Designing a minibinder against an HK97 gp10 family phage protein

The target is an HK97 gp10 family phage protein from Curtobacterium.

Target sequence: MAGSGRISVFASKDLRTLLGLLKQVPKDIQKNVRAYTKADAQPIWQSEVQSRVQSRLDQRVLGNTARVRVSNQNVLLESARIGKSLQHGVKPSQLSGGVEFGANRDERMTYMTTSKRGKRYAATRHTKRQLPSRNTNGRIIFPSSRKSVPRLASLWYQTSMRTLLDAFDKAK

Starting binder sequence: SSYIYLLLAAELAYEFGDNEIMRQVARKYEAAPDDKDPDSRKVKEVLEKAAKGGDPEIIYLLGLIYAQ

Structure prediction before any mutation:
């Protein structure tokens, strides 16, 4: 998972120009751009994530926690940053990597450990049976973001343009 | 003036090559031009540059503007 649980919609230099120009408009217009962008973008992001959720664990860790956050400088696709704790106080952010990338469920790892008597020995056991099978490309958030990012960048641009044109109409 | 909003939209649409937004700018400008407003004159200049791309609606609307 992107280490912060956030994926920026605006990686391109072209959209940074738009951000600079939007800083020049009155703050109430900037607020409207943020509000309209979030209102349209959040259902799109949530639907894309939900289309890939398969298990209750997926839903609790990634699905229920999917949010869009809009600032003056970015549109951020989030998952697992805020949410109800799971069993034993485990937070979604602690499990997001395993849920997203999985593990070898049948993997038997052999490692040296120490007995209660202090004797070194090799132990072999399964590592993560409750996690999904390994997927180094990501199961839910990364494919959802790859589908969502171009659409949401366009949405934010179009929302910003519509807001500017509407401000013109309302001023005269 | 309110034309600053139209000008920002026009400049961004030109920069990104967005003819759909540029047509909207052209329609709003044609409905309410104001040669006394410096920002309005700048919008017209952006429309003139955009028309060189050959969009028939922008060209037509500029013709209406010049006929006034």
């Amino acid at each position: 998972m992107a280490g912060s649980g956030r994926i920026s919609v605006f990686a391109s230099k072209d959209l940074r120009t738009l951000l600079g120009l939007l800083k020049q408009v009155p703050k109430d217009i900037q607020k409207n751009v943020r509000a309209y962008t979030k209102a349209d973008a959040q259902p799109i992001w949530q639907s894309e994530v939900q289309s890939r959720v398969q298990s209750r664990l997926d839903q609790r860790v990634l699905g229920n926690t999917a949010r869009v956050r809009v600032s003056n400088q970015n549109v951020l696709l989030e998952s697992a940053r805020i949410g109800k704790s799971l069993q034993h106080g485990v937070k979604p952010s602690q499990l997001s990597g395993g849920v997203e990338f999985g593990a070898n469920r049948d993997e038997r790892m052999t490692y040296m450990t120490t007995s209660k008597r202090g004797k070194r020995y090799a132990a072999t056991r399964h590592t993560k049976r409750q996690l999904p099978s390994r997927n180094t490309n990501g199961r839910i958030i990364f494919p959802s973001s790859r589908k969502s990012v171009p659409r949401l960048a366009s949405l934010w641009y179009q929302t910003s343009m519509r807001t500017l044109l509407d401000a013109f109409d309302k001023a005269k | 003036s309110s034309y600053i909003y139209l000008l920002l939209a026009a400049e961004l649409a030109y920069e990104f090559g967005d003819n759909e937004i540029m047509r909207q700018v052209a329609r709003k400008y044609e409905a309410a031009p104001d040669d006394k407003d410096p920002d309005s004159r700048k919008v017209k200049e952006v429309l003139e540059k955009a028309a060189k791309g050959g969009d028939p609606e922008i060209i037509y609307l500029l013709g209406l503007i010049y006929a006034q």

Every structure and outcome here is a computed prediction, untested by experiment.

1. What's the likely effect of Leu6Phe and Leu12Phe on the starting binder? Likely a loss in binding, so the start remains the incumbent, the best design so far. In the binder's first helix, Leu6 rests against target Phe168, and Leu12 against target Leu18, Leu21 and Met161. The aromatic rings may be too bulky, but the variant cannot be placed reliably enough to tell.

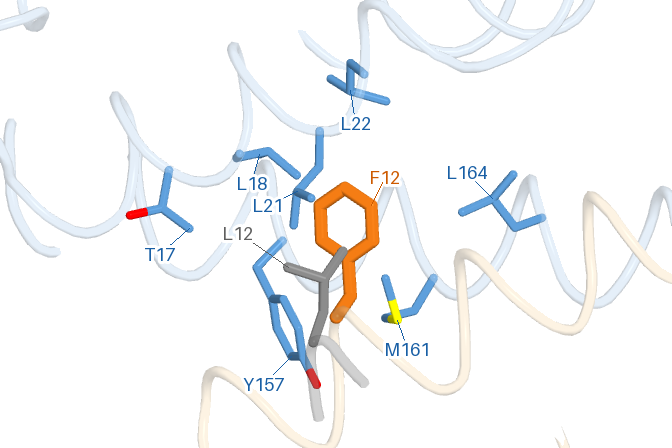
Leu12Phe near target Leu18, Leu21 and Met161, with the old side chain gray, the new one orange and target residues blue. Each close-up shows one of several predicted models, with close polar atoms joined by dashes; the description keeps to bonds found in a majority of the models.

2. True or false: with Leu6Met and Ile21Leu, predicted binding falls below the incumbent's? True, and both are dropped. Binder Leu6 meets target Phe168, while Ile21, in the second helix, meets target Met161. Both replacements stay hydrophobic, so shape may matter, though there is no dependable model of the new contacts.

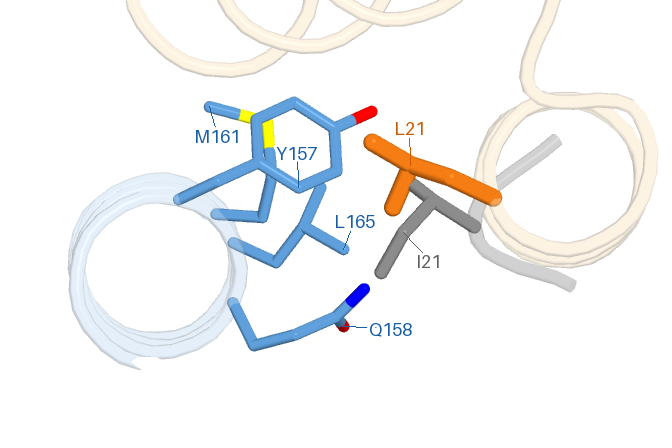
Ile21Leu beside target Tyr157, Met161 and Leu165.

3. How is binding expected to fare with Ala9Ile and Asp18Met? Likely much impaired, so the incumbent stays. Binder Ala9 sits against target Leu164 and Leu165, and binder Asp18 hydrogen-bonds to target Tyr157. Isoleucine could crowd the leucines and methionine is a poor hydrogen-bond partner, but how this variant would sit is uncertain.

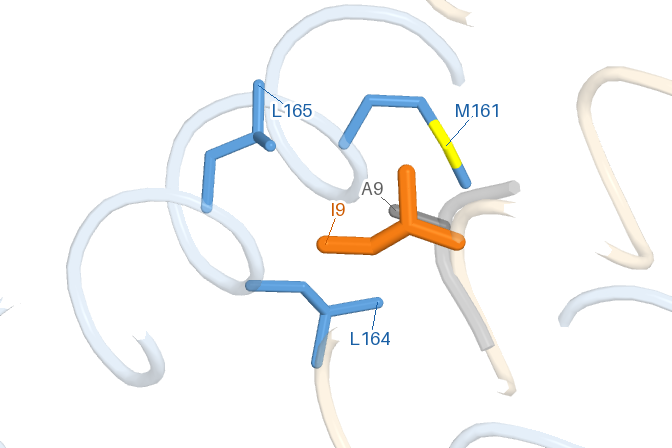
Ala9Ile beside target Met161, Leu164 and Leu165.

4. True or false: Ser2Ile would favor binding? True, by prediction, and it is carried forward. Near the binder's N-terminus, serine touches target Phe168 and Ala171. Isoleucine keeps both and also reaches target Lys172. A larger, nonpolar side chain probably covers this mostly greasy patch better.

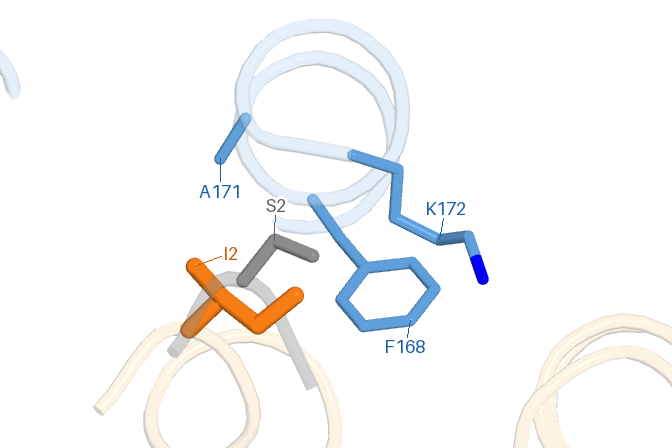
Ser2Ile beside target Phe168, Ala171 and Lys172.

5. What are Tyr5Phe and Ala13Gln likely to do? Likely a large loss in binding, and neither is kept. Without its hydroxyl, binder residue 5 loses target Ile29, while the new Gln13 only grazes target Tyr157 and Met161. Elsewhere, binder Glu11 gains target Leu21, but Ala9 parts from target Leu164 and Asp18 loses its hydrogen bond to target Tyr157. The pair may shift how the binder sits.

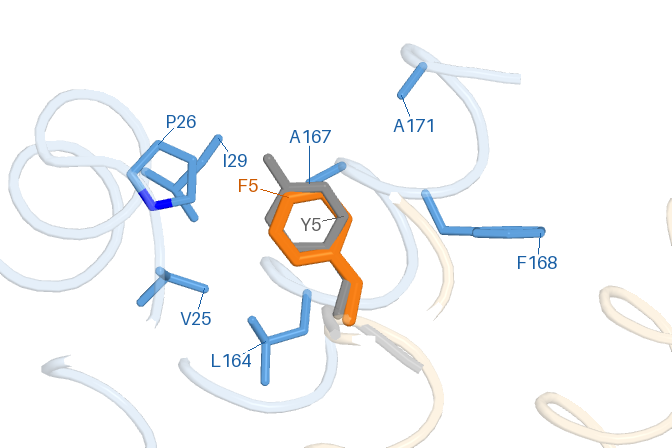
Tyr5Phe among target Val25, Pro26, Ile29 and Phe168.

6. With Leu8Val, is the binder expected to bind less well than the incumbent? No, it is predicted to bind better, and valine stays. Leucine at this first-helix position touches only target Leu21, whereas valine also meets target Gln24, Val25 and Leu164. Binder Glu11 picks up target Leu21 too. The shorter side chain may let the helix settle closer.

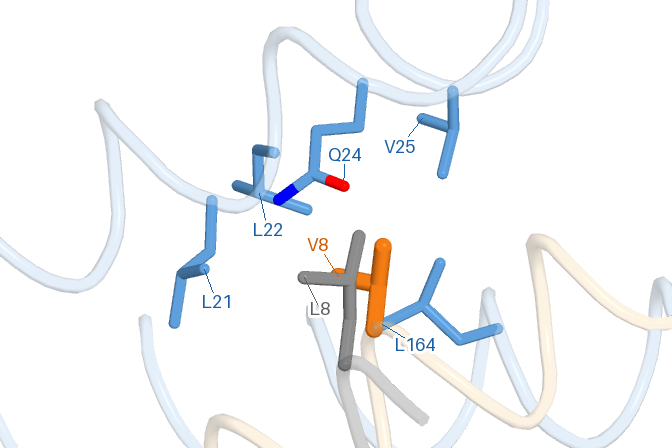
Leu8Val among target Leu21, Gln24, Val25 and Leu164.

7. What binding outcome is expected from Gln24Ser and Lys28Asn, in the binder's second helix? Likely comparable to the incumbent, which is retained. Binder residue 24 only brushes target Leu165 in either form. Asn28 keeps target Phe168 but gives up Leu165 and the salt bridge to target Asp169, suggesting that this charge pair contributes little.

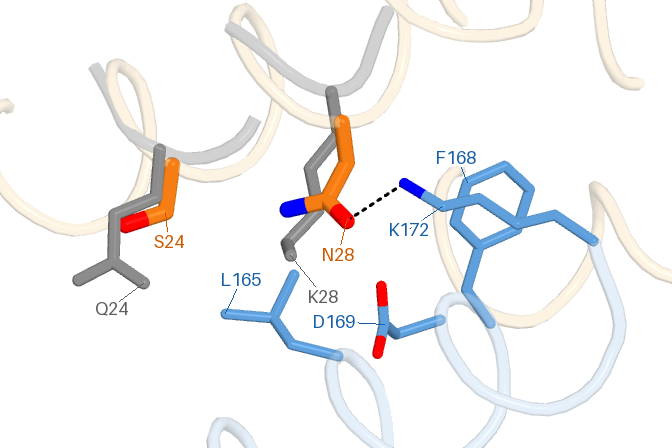
Gln24Ser and Lys28Asn near target Leu165, Phe168 and Asp169.

8. Would Lys28Phe favor binding? No, predicted binding is about the same, so lysine remains. Phenylalanine lies against target Leu165, Phe168 and Asp169 but cannot form lysine's salt bridge. As in the previous step, that bridge appears dispensable.

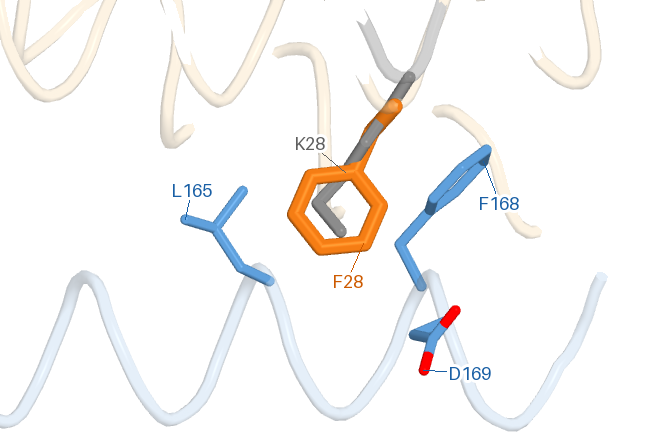
Lys28Phe beside target Leu165, Phe168 and Asp169.

9. What's the likely effect of Ala9Ser with Glu11Gln? Likely no real change in binding, and the incumbent stands. Binder residue 9 trades target Leu164 for Leu165. Gln11, like the glutamate before it, touches target Leu21 and hydrogen-bonds to target Gln24, so those contacts seem not to need a charge.

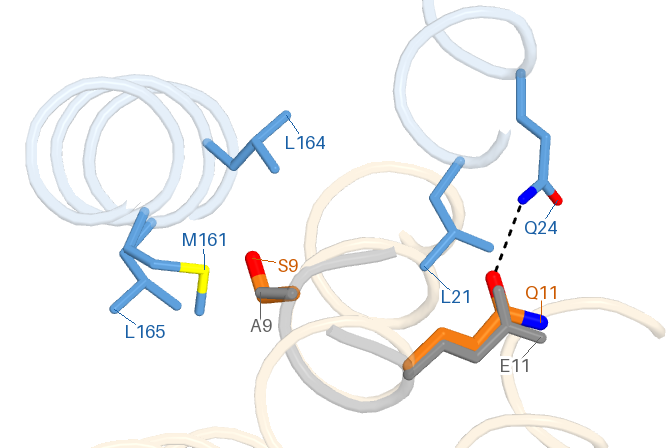
Ala9Ser and Glu11Gln near target Leu21, Gln24, Leu164 and Leu165.

10. True or false: Leu12Gly and Glu15Leu weaken predicted binding? False; it improves, and both are adopted. Glycine largely gives up the old packing on target Leu18, Leu21 and Met161. Binder Leu15 keeps target Thr17 and adds Asp14, while binder Val8 gains target Leu22 and binder Phe16 gains target Leu15. Less bulk may allow a closer fit, and removing a negative charge near Asp14 may ease repulsion, but this step cannot separate the two.

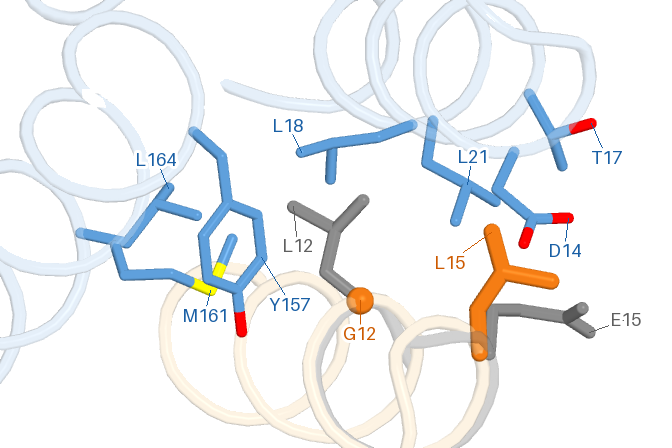
Leu12Gly and Glu15Leu near target Asp14, Thr17, Leu18 and Met161.

11. How should Ile2Tyr with Asp18Trp compare with the incumbent? Binding is likely much impaired, and the pair is discarded. Tyrosine keeps isoleucine's target partners. Tryptophan, in the loop after the binder's first helix, touches target Tyr157 and Gln158 but lacks aspartate's hydrogen bond, and binder Ile21 loses target Leu165. The missing bond is a plausible cause, though tyrosine may share the blame.

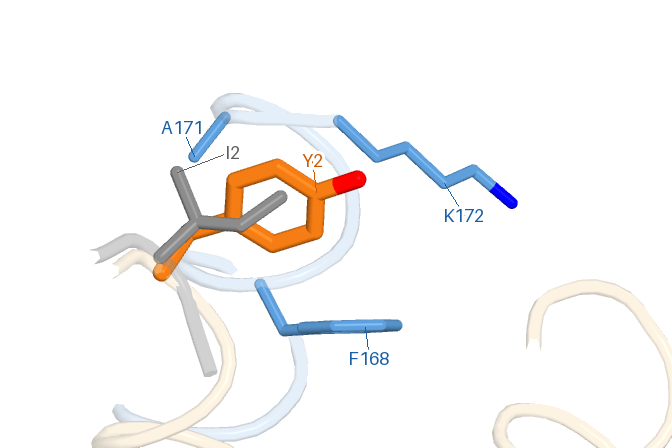
Ile2Tyr beside target Phe168, Ala171 and Lys172.

12. True or false: Leu6Phe and Leu15Tyr in the binder would favor binding? False; they are predicted to disfavor it strongly, and both leucines stay. Phe6 adds target Leu165 to its Phe168 contact, and Tyr15 gains a hydrogen bond to target Asp14. However, binder Phe16, Ile21 and Lys28 lose target Leu15, Leu165 and Phe168, respectively. The larger rings may prop the surfaces apart.

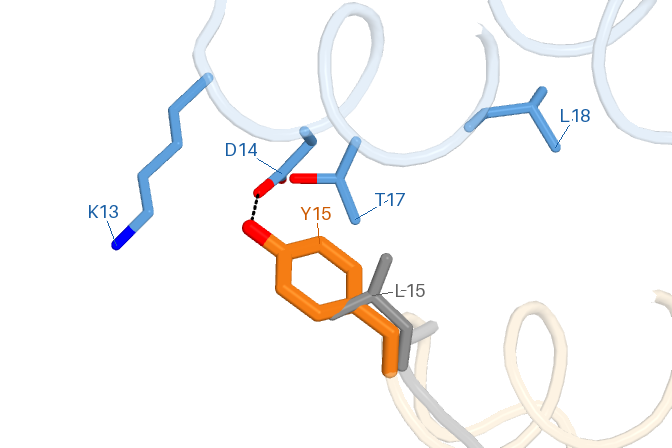
Binder Leu15Tyr beside target Asp14, Thr17 and Leu18.

13. What is likely to follow from Ile2Met and Tyr5Ala? Likely a gain in binding, making this the incumbent. Methionine holds on to target Phe168, Ala171 and Lys172. Alanine keeps only target Leu164, shedding Val25, Pro26, Ile29, Ala167 and Phe168, while binder Ile4 gains target Val25. With so much packing lost, the contacts alone do not explain the improvement.

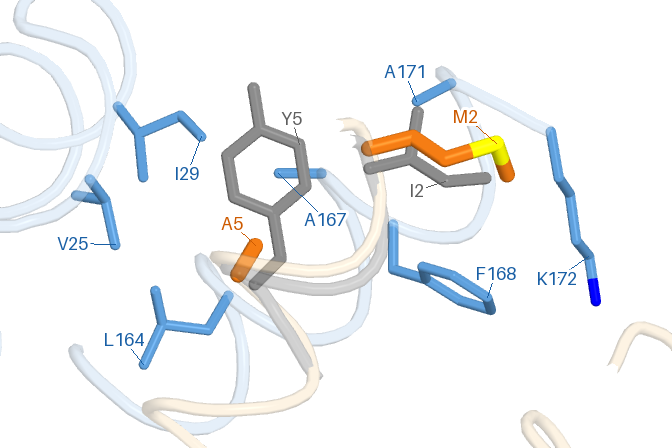
Ile2Met and Tyr5Ala near target Val25, Leu164, Phe168 and Lys172.

14. With Ile4Tyr and Leu15Tyr, does the binder fall short of the incumbent? Yes, it is predicted to bind far less well, and neither is kept. Tyr4 retains target Gln24 and Val25 and adds a hydrogen bond to that glutamine. Tyr15 still meets target Asp14 and Thr17, but binder Val8 loses target Leu22. Extra bulk may again disturb neighboring packing.

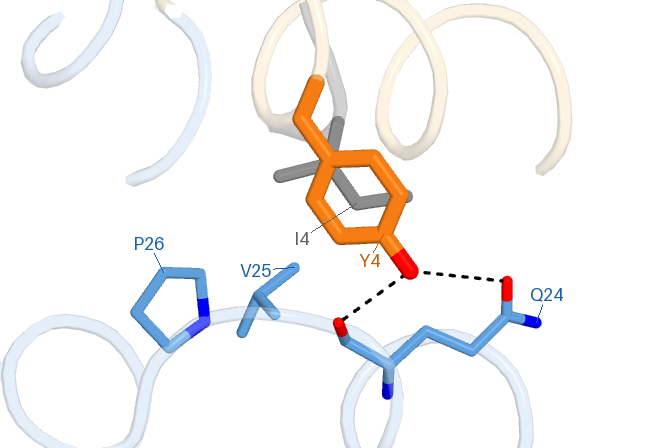
Ile4Tyr beside target Gln24, Val25 and Pro26.

15. What is the expected binding outcome of Met2Asp with Ala5Met? Likely comparable, so the incumbent is unchanged. Asp2 keeps target Ala171 but loses Phe168 and Lys172, whereas Met5 extends beyond target Leu164 to Pro26, Ala167 and Phe168. Packing gained at one position may offset the loss at the other.

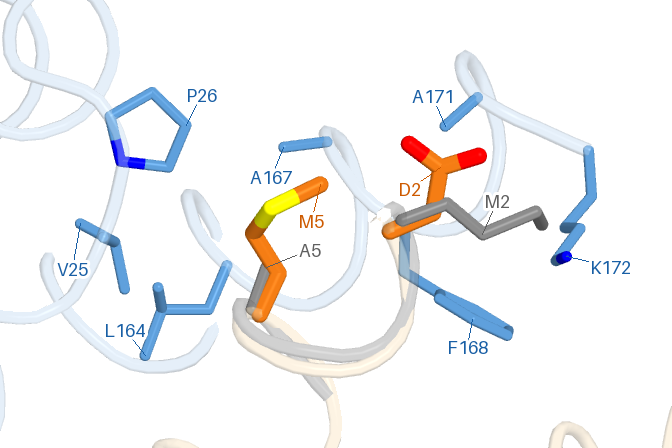
Met2Asp and Ala5Met near target Pro26, Leu164, Phe168 and Ala171.

16. Would Ile4Val favor binding over the incumbent? No, modelled binding is essentially unaffected, and isoleucine stays. The shorter valine still touches target Gln24 but no longer reaches Val25, which suggests that this contact is minor.

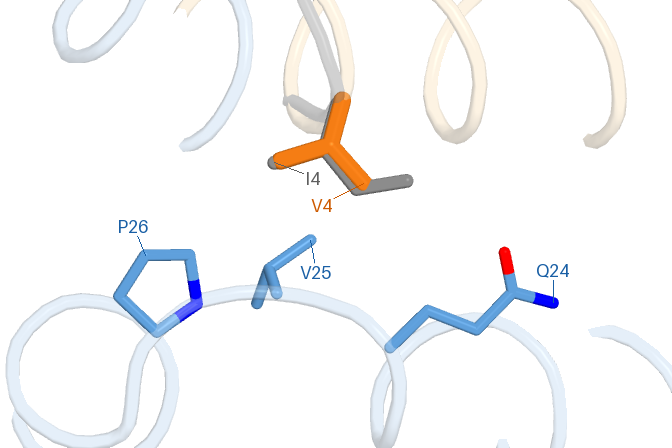
Ile4Val beside target Gln24, Val25 and Pro26.

The best design overall comes from step 13. It differs from the start by Ser2Met, Tyr5Ala, Leu8Val, Leu12Gly and Glu15Leu, and is predicted to bind far better, with a confidently modelled interface.

Final binder sequence: SMYIALLVAAEGAYLFGDNEIMRQVARKYEAAPDDKDPDSRKVKEVLEKAAKGGDPEIIYLLGLIYAQ

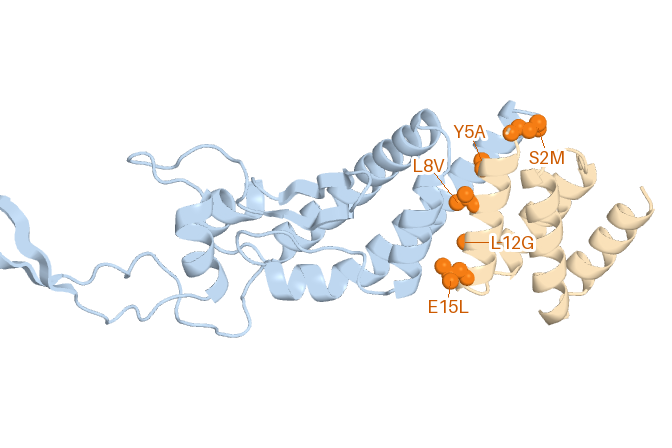
The final complex, with the target pale blue, the binder pale orange and side chains that differ from the start as orange spheres.

For this target, the predictions favor a mostly hydrophobic first helix of modest bulk. The clearest evidence, from single replacements, supports a sizable nonpolar residue at binder position 2, against target Phe168, Ala171 and Lys172, and a compact valine at position 8, among target Leu21, Leu22, Val25 and Leu164. Alanine at 5 with methionine at 2, and glycine at 12 with leucine at 15, are favored as pairs.

Binder Leu6, Ala9 and Ile21 cover target Met161, Leu164, Leu165 and Phe168, and the aromatic binder Phe16 lies against target Leu15, Leu18 and Tyr157. Binder Asp18 looks worth keeping as a hydrogen-bond partner for target Tyr157, since every variant that loses this bond is predicted to fare far worse. Binder positions 11, 24 and 28 appear more tolerant.

The predictions argue against new aromatic bulk at binder positions 2, 4, 6, 12, 15 and 18, although each was tried only alongside another replacement. An extra contact or hydrogen bond seems to be a poor trade when it costs hydrophobic packing elsewhere.